Client: The target is the bacterial CRISPR-associated endoribonuclease Cas2.
Target sequence: MKKTRFSDYAVVYDITDDLERARVDKVLKGFGFRIQKSVFECRLDRKNRDELIKKLNALNIQTGFIKIYRLEYSYKSNIIGVKDTDDIDDGYVFVV
Starting binder, the first parent: DSNLRYYFEMAIRAFRRFAAIFRASGGESTERVRIARAIFNAFIEAFIKALKSGDEESRRRYEKKLEDLLVLFSAILNEVRREEEEEERRRRQ

Modelled complex:
């Protein structure tokens, strides 16, 4: 049985066109919650993280950028020893 | 007041992390600098609102935002550090 692993991600964007920004907001509201202007926090497993990236890419944003950062709290990183290389290979920053 | 000392220490940590990102970018208006500036502005806004809060529930909500923004600063700084280490390793070869 596969064990689902969740991580916390921050999605930061700087988009000048109002319509493009509203489309990004709409997608992000389906995955997480706003923690500040132009910053969302999402708690996602790998499958849903990849789905979020796919949906954001499909918006074809032209007037700015979107970056996704994996948040690491120190106590969580101390729990997983031997398998940390898989998490490192999974990446900490995703550019859309 | 120990709460005031806590807030000043958080502000110093946020400023130092922002400055480190800005310095590593050579002072250029790069994508990373724009992100860091937006986050720092959000931190300052939440910081002021936490200090002006009239009730404990509102203050705790802003305090949570401050902590999350500090962790986000750390994630960005770690990205910068990884890039610098990789670049230096290549130059030494």
């Amino acid at each position: 049985m596969k064990k689902t692993r969740f991580s916390d991600y921050a999605v930061v964007y700087d988009i000048t066109d109002d319509l493009e920004r509203a489309r990004v907001d709409k997608v992000l509201k389906g995955f997480g919650f706003r923690i500040q202007k132009s910053v969302f926090e999402c708690r996602l497993d790998r499958k849903n993280r990849d789905e979020l990236i796919k949906k954001l890419n499909a918006l074809n944003i032209q007037t700015g950028f979107i970056k996704i950062y994996r948040l690491e709290y120190s106590y969580k990183s101390n729990i997983i020893g031997v398998k940390d290389t898989d998490d490192i290979d999974d990446g900490y920053v995703f550019v859309v | 007041d120990s709460n005031l000392r806590y807030y000043f220490e958080m502000a110093i940590r946020a400023f130092r992390r922002f400055a480190a990102i800005f310095r590593a970018s050579g002072g250029e208006s790069t994508e990373r600098v724009r992100i860091a500036r937006a986050i720092f502005n959000a931190f300052i806004e939440a910081f002021i609102k936490a200090l002006k809060s009239g009730d404990e529930e509102s203050r705790r909500r802003y305090e949570k935002k401050l902590e999350d923004l500090l962790v986000l600063f750390s994630a960005i700084l770690n990205e910068v550090r990884r890039e610098e280490e990789e670049e230096e390793r290549r130059r030494r070869q």
Structures and binding effects alike are computed estimates, not yet tested by experiment. In the first step, the binder's Lys65Arg and Glu79Lys mutations are made together. What happens?

Consultant: The pair is predicted to be deleterious, so the parent stays. Both residues sit on helix 3. In the parent, Lys65 packs against target Ile35, while Glu79 forms a salt bridge with target Lys67, hydrogen-bonds to Tyr69 and touches Val93. The variant has no reliable modeled placement, so its new contacts are unknown. Lys79 would probably repel Lys67, where Glu79 attracts it.

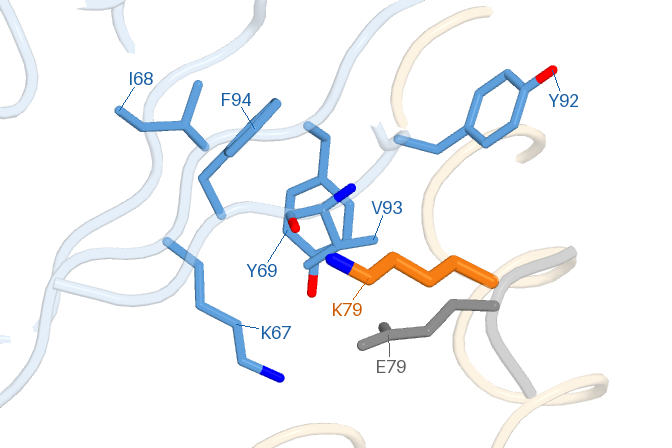
Glu79Lys laid onto the earlier design's pose, with the old side chain gray, the new one orange and target residues, including Lys67, Tyr69 and Val93, blue. Here and below, any dashes link polar atoms that lie close in one sampled model; some don't hold up in repeat predictions, and the text doesn't count them.

Client: The next step combines Glu45Leu on helix 2 with Ile76Gln on helix 3. Does that help?

Consultant: No, it is computed to be unfavorable, and the parent is kept. Glu45 hydrogen-bonds to target Gln36, and Ile76 lies against target Tyr69. No dependable pose emerges for the variant. A likely factor is that leucine's side chain cannot hydrogen-bond to Gln36, though the two mutations cannot be judged separately.

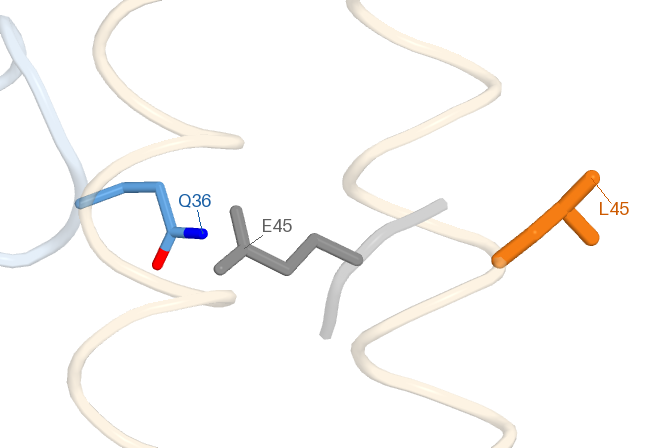
Glu45Leu laid onto the earlier design's pose, near target Gln36.

Client: What about Glu31Gln with Ala42Val, both on helix 2?

Consultant: Together they are expected to reduce affinity, leaving the parent unchanged. Glu31 rests on target Phe65 and Ala42 on target Gln36. The model does not place the variant with confidence, so the fate of those contacts is open. Valine is bulkier than alanine and may crowd the spot beside Gln36.

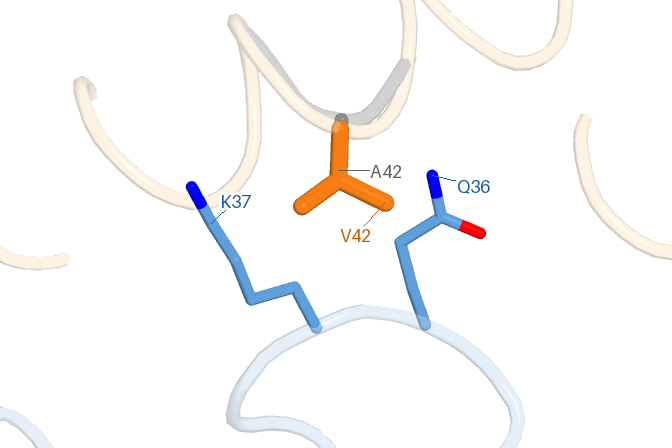
Ala42Val laid onto the earlier design's pose, near target Gln36 and Lys37.

Client: Now Ile39Phe on helix 2 and Arg82His on helix 3. How does the pair fare?

Consultant: It is predicted to be deleterious, and the parent carries on. Ile39 has no lasting contact with the target, whereas Arg82 packs against target Tyr92. The variant's position is too uncertain to read new contacts from. Histidine is shorter than arginine, so it may cover Tyr92 less well.

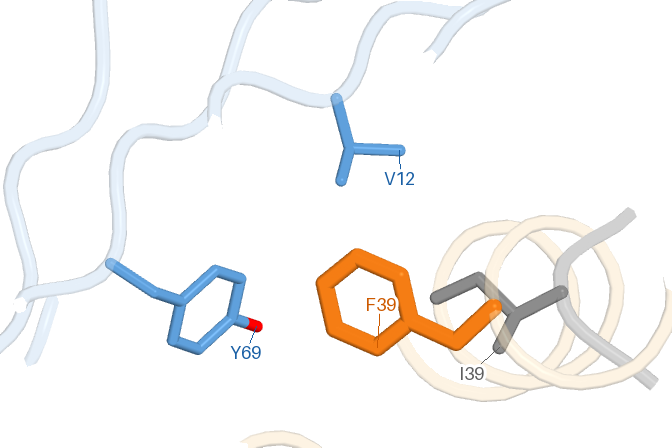
Ile39Phe, with target Val12 and Tyr69.

Client: And Ala42Asn on helix 2 together with Leu72Ala on helix 3?

Consultant: This step is computed to be unfavorable, so it is not carried forward. Ala42 again covers target Gln36. Leu72 reaches much further, touching target Ala10, Val12, Tyr69 and Leu71. The variant lacks a trustworthy pose, but alanine offers far less hydrophobic surface than leucine, which probably weakens that patch.

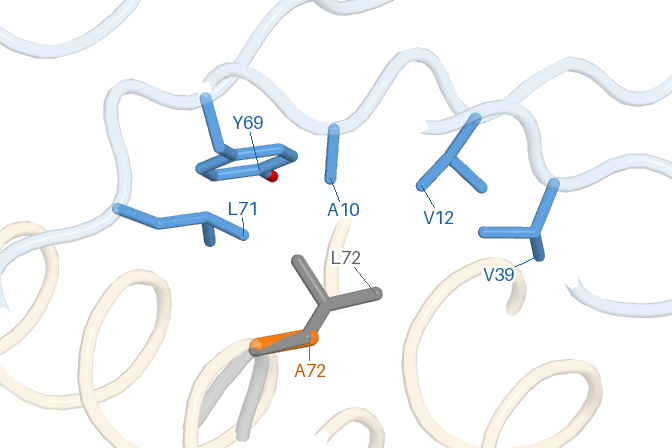
Leu72Ala laid onto the earlier design's pose, with target residues including Ala10, Val12, Tyr69 and Leu71.

Client: The following step pairs Ile35Leu on helix 2 with Asp68Val on helix 3. Is it any different?

Consultant: Yes, the pair is predicted to be strongly beneficial and becomes the new parent. Residue 35 keeps its contact with target Val12 but trades Phe65 for Tyr69. Asp68 sits near target Glu41, a pairing of like charges; Val68 instead packs against Ile35 and Glu41. Removing that repulsion plausibly helps, although the step does not show how the gain divides between the mutations.

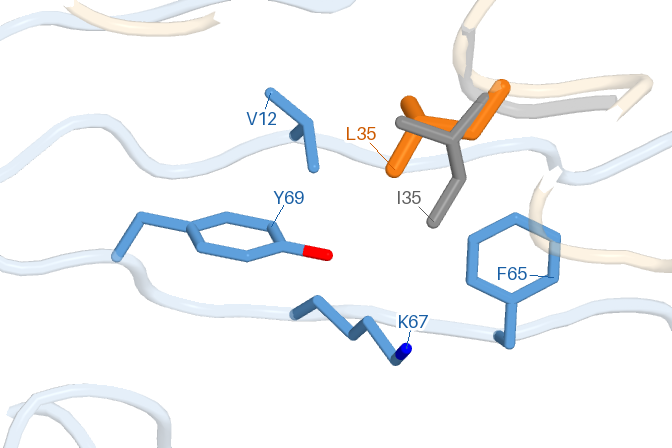
Ile35Leu, with target Val12, Phe65, Lys67 and Tyr69.

Client: On this parent, what do Met10Glu on helix 1 and Glu31Lys on helix 2 do?

Consultant: They are expected to reduce affinity, so the parent holds. Residue 10 has no steady target contact before or after. Lys31 loses the contact Glu31 makes with target Phe65, the whole binder shifts, and Leu72 comes away from target Leu71. Reversing the charge at 31 may contribute, but the shift blurs any simple explanation.

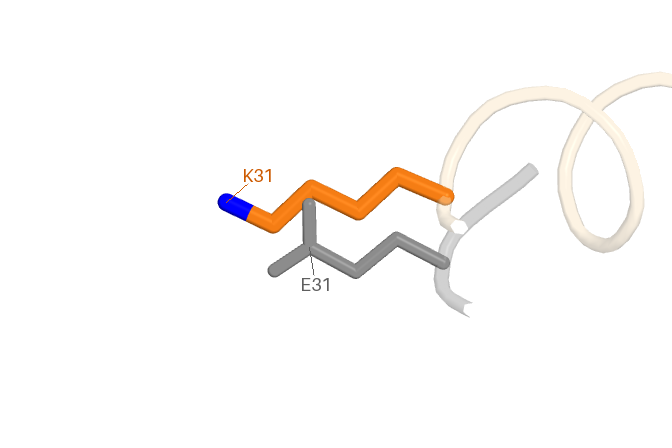
Glu31Lys, with the old binder laid onto the new pose and no target residue close enough to be drawn.

Client: Next come Glu67Asp and Leu72Ile, both on helix 3. These look like mild swaps; are they?

Consultant: Not by this estimate: the pair is computed to be strongly unfavorable, and the parent remains. Asp67 no longer touches target Tyr73, as Glu67 does. Ile72 keeps target Ala10 but loses Val12, Tyr69 and Leu71. Ile39 gains a contact with Val12, and Arg32 moves out of the neighborhood of like-charged Lys67, yet neither offsets the drop. Aspartate's shorter side chain may explain the lost reach to Tyr73.

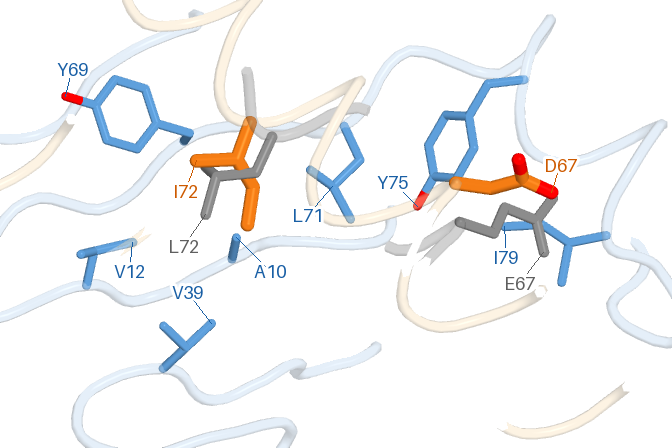
Leu72Ile and Glu67Asp, with target residues including Ala10, Val12, Tyr69 and Leu71.

Client: What if residue 67 becomes aromatic, Glu67Phe, alongside Ile76Leu?

Consultant: That is predicted to be strongly deleterious, and the parent is retained. On helix 3, Glu67 packs on target Tyr73 and Ile76 on target Tyr69. The variant's pose is unreliable, and the parent's contacts do not explain so large a loss, since both replacements could in principle still pack against a tyrosine.

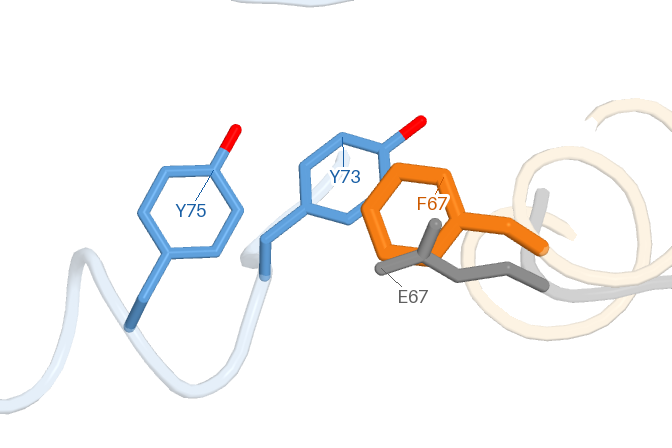
Glu67Phe laid onto the earlier design's pose, near target Tyr73 and Tyr75.

Client: Then Glu67Lys with Val68Leu, neighbors on helix 3?

Consultant: A large reduction in affinity is expected, so the parent stays in place. Glu67 contacts target Tyr73, while Val68 packs on target Ile35 and Glu41. Where the mutated side chains settle cannot be read from the model. Lysine reverses the charge at 67, which may matter, but the effect of enlarging Val68 is not separated from it.

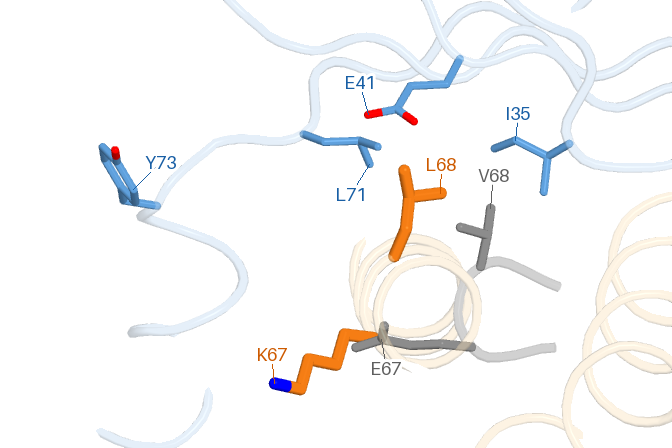
Val68Leu and Glu67Lys, with target Ile35, Glu41, Leu71 and Tyr73.

Client: Still on helix 3, how do Leu69Glu and Ala75Leu perform?

Consultant: Together they are computed to be strongly unfavorable, and the parent is unchanged. Leu69 only grazes target Val39, and Ala75 packs on target Tyr69. The model finds no convincing placement for the variant. Glutamate brings charge to a spot beside a hydrophobic valine, a plausible but unproven cause.

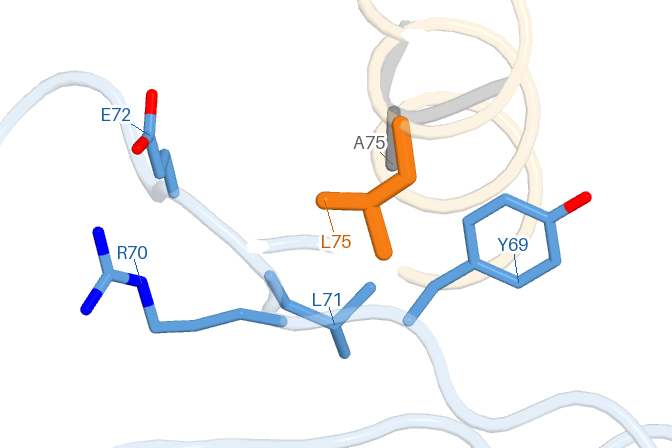
Ala75Leu laid onto the earlier design's pose, with target Tyr69, Arg70, Leu71 and Glu72.

Client: Back on helix 2, the next step is Glu31Asp with Leu35Tyr. What is the verdict?

Consultant: It is predicted to be beneficial, and this design becomes the parent. Asp31 keeps both the negative charge and the contact with target Phe65. Tyr35 still packs on target Val12 and Tyr69, adds Phe65, and hydrogen-bonds to Tyr69. Lys65 loses its contact with Ile35. Tyrosine probably suits this site because it combines an aromatic ring with a polar group, though Asp31 arrives in the same step.

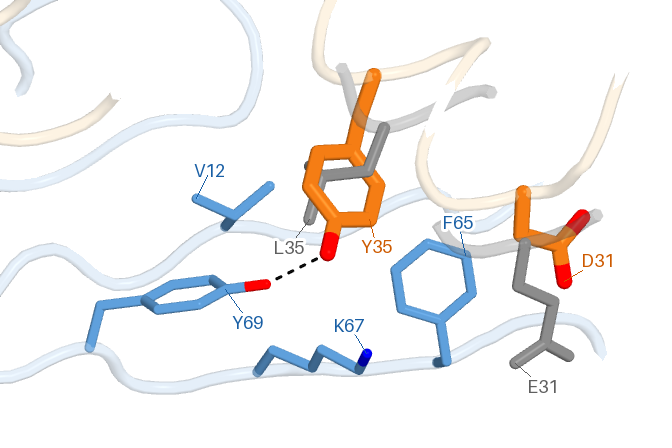
Leu35Tyr and Glu31Asp, with target Val12, Phe65, Lys67 and Tyr69.

Client: From there, what about Arg34Met on helix 2 and Val71Leu on helix 3?

Consultant: They are expected to reduce affinity, so the parent is kept. Arg34's salt bridge with target Asp14 disappears, as uncharged methionine cannot replace it. The binder's new Leu71 still packs on target Leu71 and Tyr73 but drops Glu72. Elsewhere, Glu67 loses Tyr73, and Leu72 loses target Leu71.

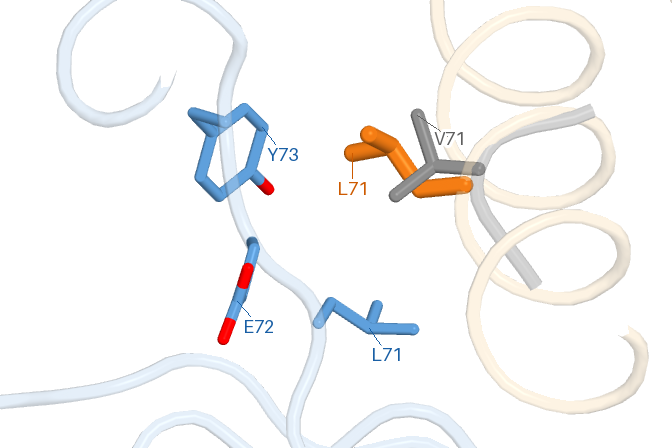
Val71Leu, with target Leu71, Glu72 and Tyr73.

Client: And Lys64His with Val71Arg, both on helix 3?

Consultant: The pair is computed to be favorable and supplies the next parent. Lys64 has no steady contact, whereas His64 hydrogen-bonds to target Glu41. Arg71 keeps target Leu71, packs on Asp8 and forms a salt bridge with it, and hydrogen-bonds to the backbone of Glu72. Arg13 gains target Tyr75 and Lys65 regains Ile35, while Glu67 lets go of Tyr73. Arginine's positive charge plausibly suits Asp8, but His64 may share in the gain.

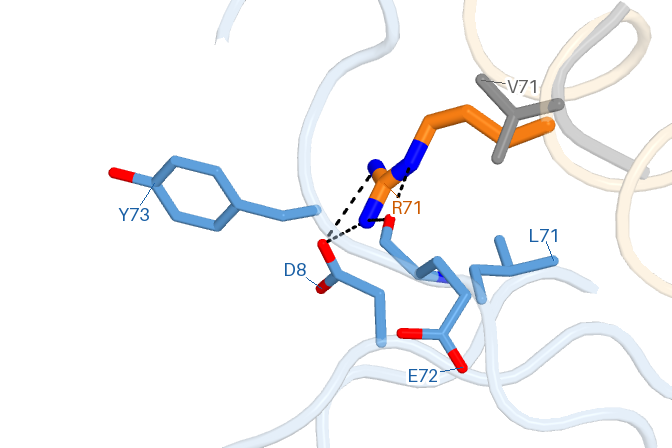
Val71Arg, with target Asp8, Leu71, Glu72 and Tyr73.

Client: Now Asp31Lys and Tyr35Leu on helix 2. Does the parent tolerate them?

Consultant: Poorly; the step is predicted to be deleterious and is dropped. Lys31 still touches target Phe65. Leu35 holds on to target Val12 but loses Phe65 and the hydrogen bond to Tyr69, which its nonpolar side chain cannot make. Arg13 also parts from Tyr75.

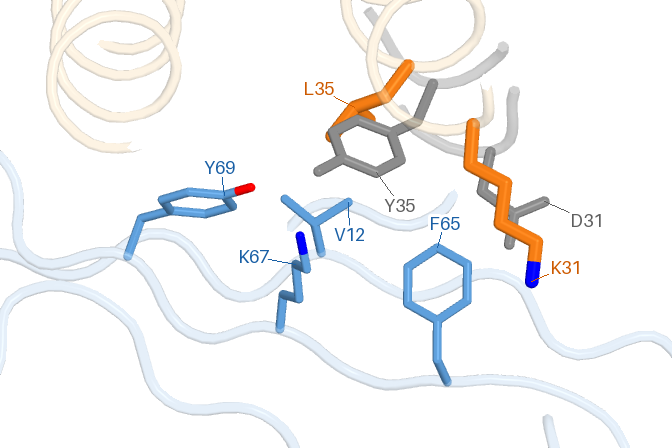
Tyr35Leu and Asp31Lys, with target Val12, Phe65, Lys67 and Tyr69.

Client: What do Arg34Gln on helix 2 and Ser53Ala in a loop do?

Consultant: They are expected to reduce affinity greatly, so the parent stands. Neither position has a steady target contact in this parent or in the variant; Arg34's earlier link to Asp14 is already absent. The one recorded loss is Arg13's contact with target Tyr75, which hardly accounts for the size of the effect.

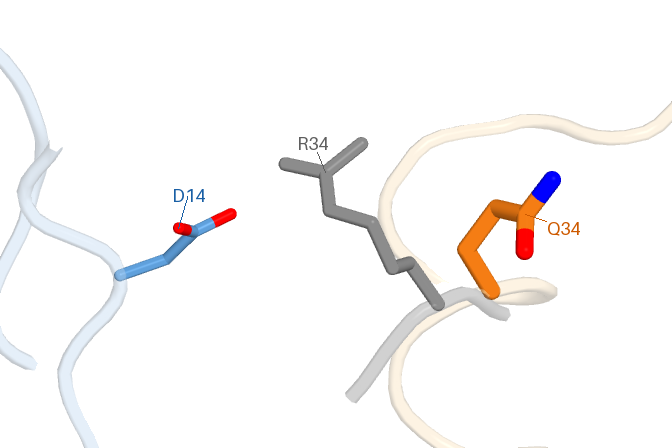
Arg34Gln, near target Asp14.

Client: Next, Ala42His on helix 2 with Glu79Asp on helix 3?

Consultant: This is computed to be strongly unfavorable, and the parent remains. Ala42 packs on target Gln36. Glu79 pairs with target Lys67, hydrogen-bonds to Tyr69 and packs on Tyr69 and Val93. No firm pose shows what replaces these contacts. Asp79 keeps the charge on a shorter side chain, which may not reach as well.

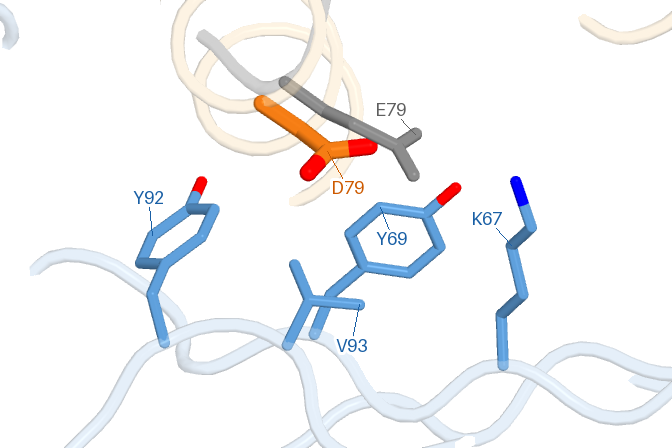
Glu79Asp laid onto the earlier design's pose, with target Lys67, Tyr69, Tyr92 and Val93.

Client: How about Tyr35Gln and Ile48Val, both on helix 2?

Consultant: The prediction is strongly deleterious, and the parent is untouched. Gln35 merely skims target Val12 and Phe65, and the hydrogen bond to Tyr69 is gone. Residue 48 meets no target residue steadily in either form. Leu72 also loses target Leu71. Glutamine has no aromatic ring to lay against these hydrophobic neighbors, a likely weakness.

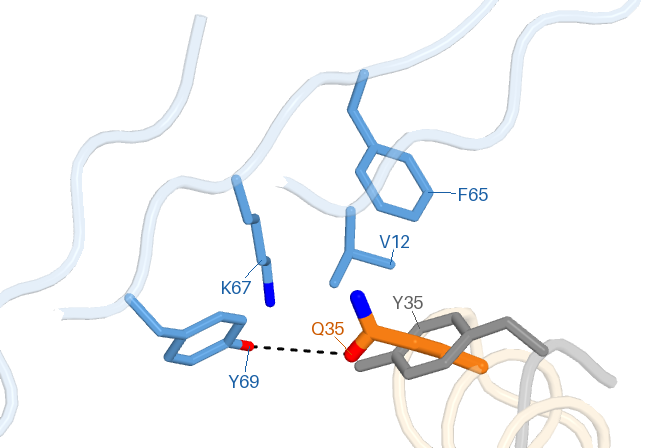
Tyr35Gln, with target Val12, Phe65, Lys67 and Tyr69.

Client: And Tyr35Val on helix 2 with Arg71Ile on helix 3?

Consultant: A large loss of affinity is expected, so the parent is retained. Val35 keeps only target Phe65. Ile71 packs on target Leu71 and Tyr75 but gives up Asp8 and the backbone of Glu72; an uncharged side chain cannot form that salt bridge. Arg34 gains Phe65, while Arg13 loses Tyr75, Glu79 stops packing on Tyr69, and Arg32 leaves Lys67.

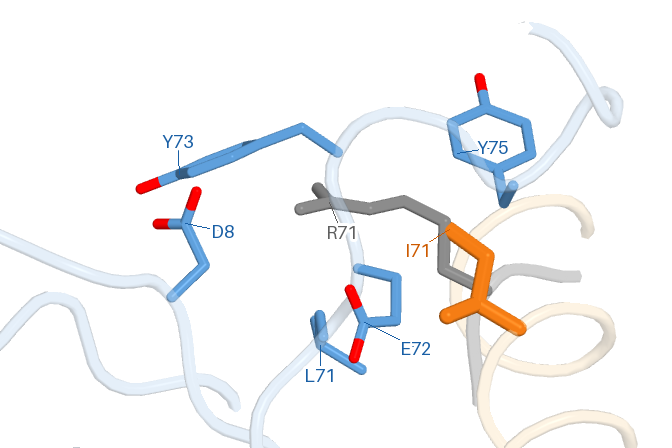
Arg71Ile, with target Asp8, Leu71, Glu72, Tyr73 and Tyr75.

Client: Which design is best overall, then?

Consultant: The parent that came from Lys64His and Val71Arg. It carries Glu31Asp, Ile35Tyr, Lys64His, Asp68Val and Val71Arg relative to the start, and is predicted to bind far better.
Final binder sequence: DSNLRYYFEMAIRAFRRFAAIFRASGGESTDRVRYARAIFNAFIEAFIKALKSGDEESRRRYEHKLEVLLRLFSAILNEVRREEEEEERRRRQ

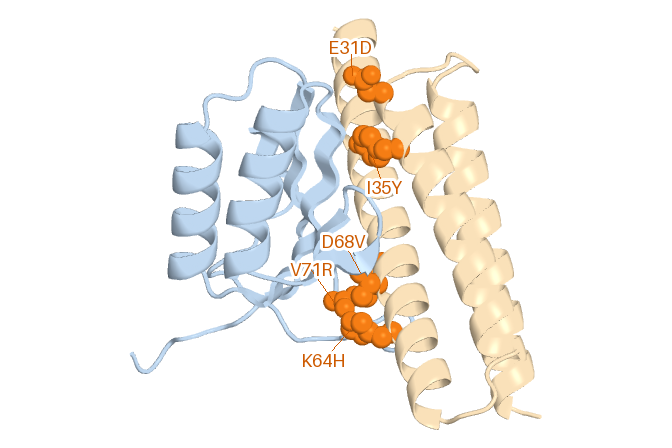
The whole final complex, target pale blue and binder pale orange, with side chains that differ from the start as orange spheres.

Client: What does this target want from a binder?

Consultant: The predictions favor helix 3 as the main contact surface, supported by helix 2. Leucine at 72 suits the hydrophobic patch of Ala10, Val12, Tyr69 and Leu71; alanine and isoleucine both appear in losing steps. Tyrosine at 35 is favored beside Val12, Phe65 and Tyr69, with leucine, glutamine and valine all faring worse in its place.

Charge should complement the target: glutamate at 79 for Lys67, arginine at 71 for Asp8, and no acid at 68 beside Glu41, where valine does well. Histidine at 64 may also help through Glu41. At 31, an acid is the safer choice, and at 42, small alanine beside Gln36, since valine, asparagine and histidine all accompany losses. Changes at 67 also coincide with large losses, yet the best design no longer uses its Tyr73 contact, so that role is unclear.

Avoid reversing charge at 79, shrinking Leu72 or stripping the ring from Tyr35. Because every step joins two mutations, these remain likely preferences, not isolated effects.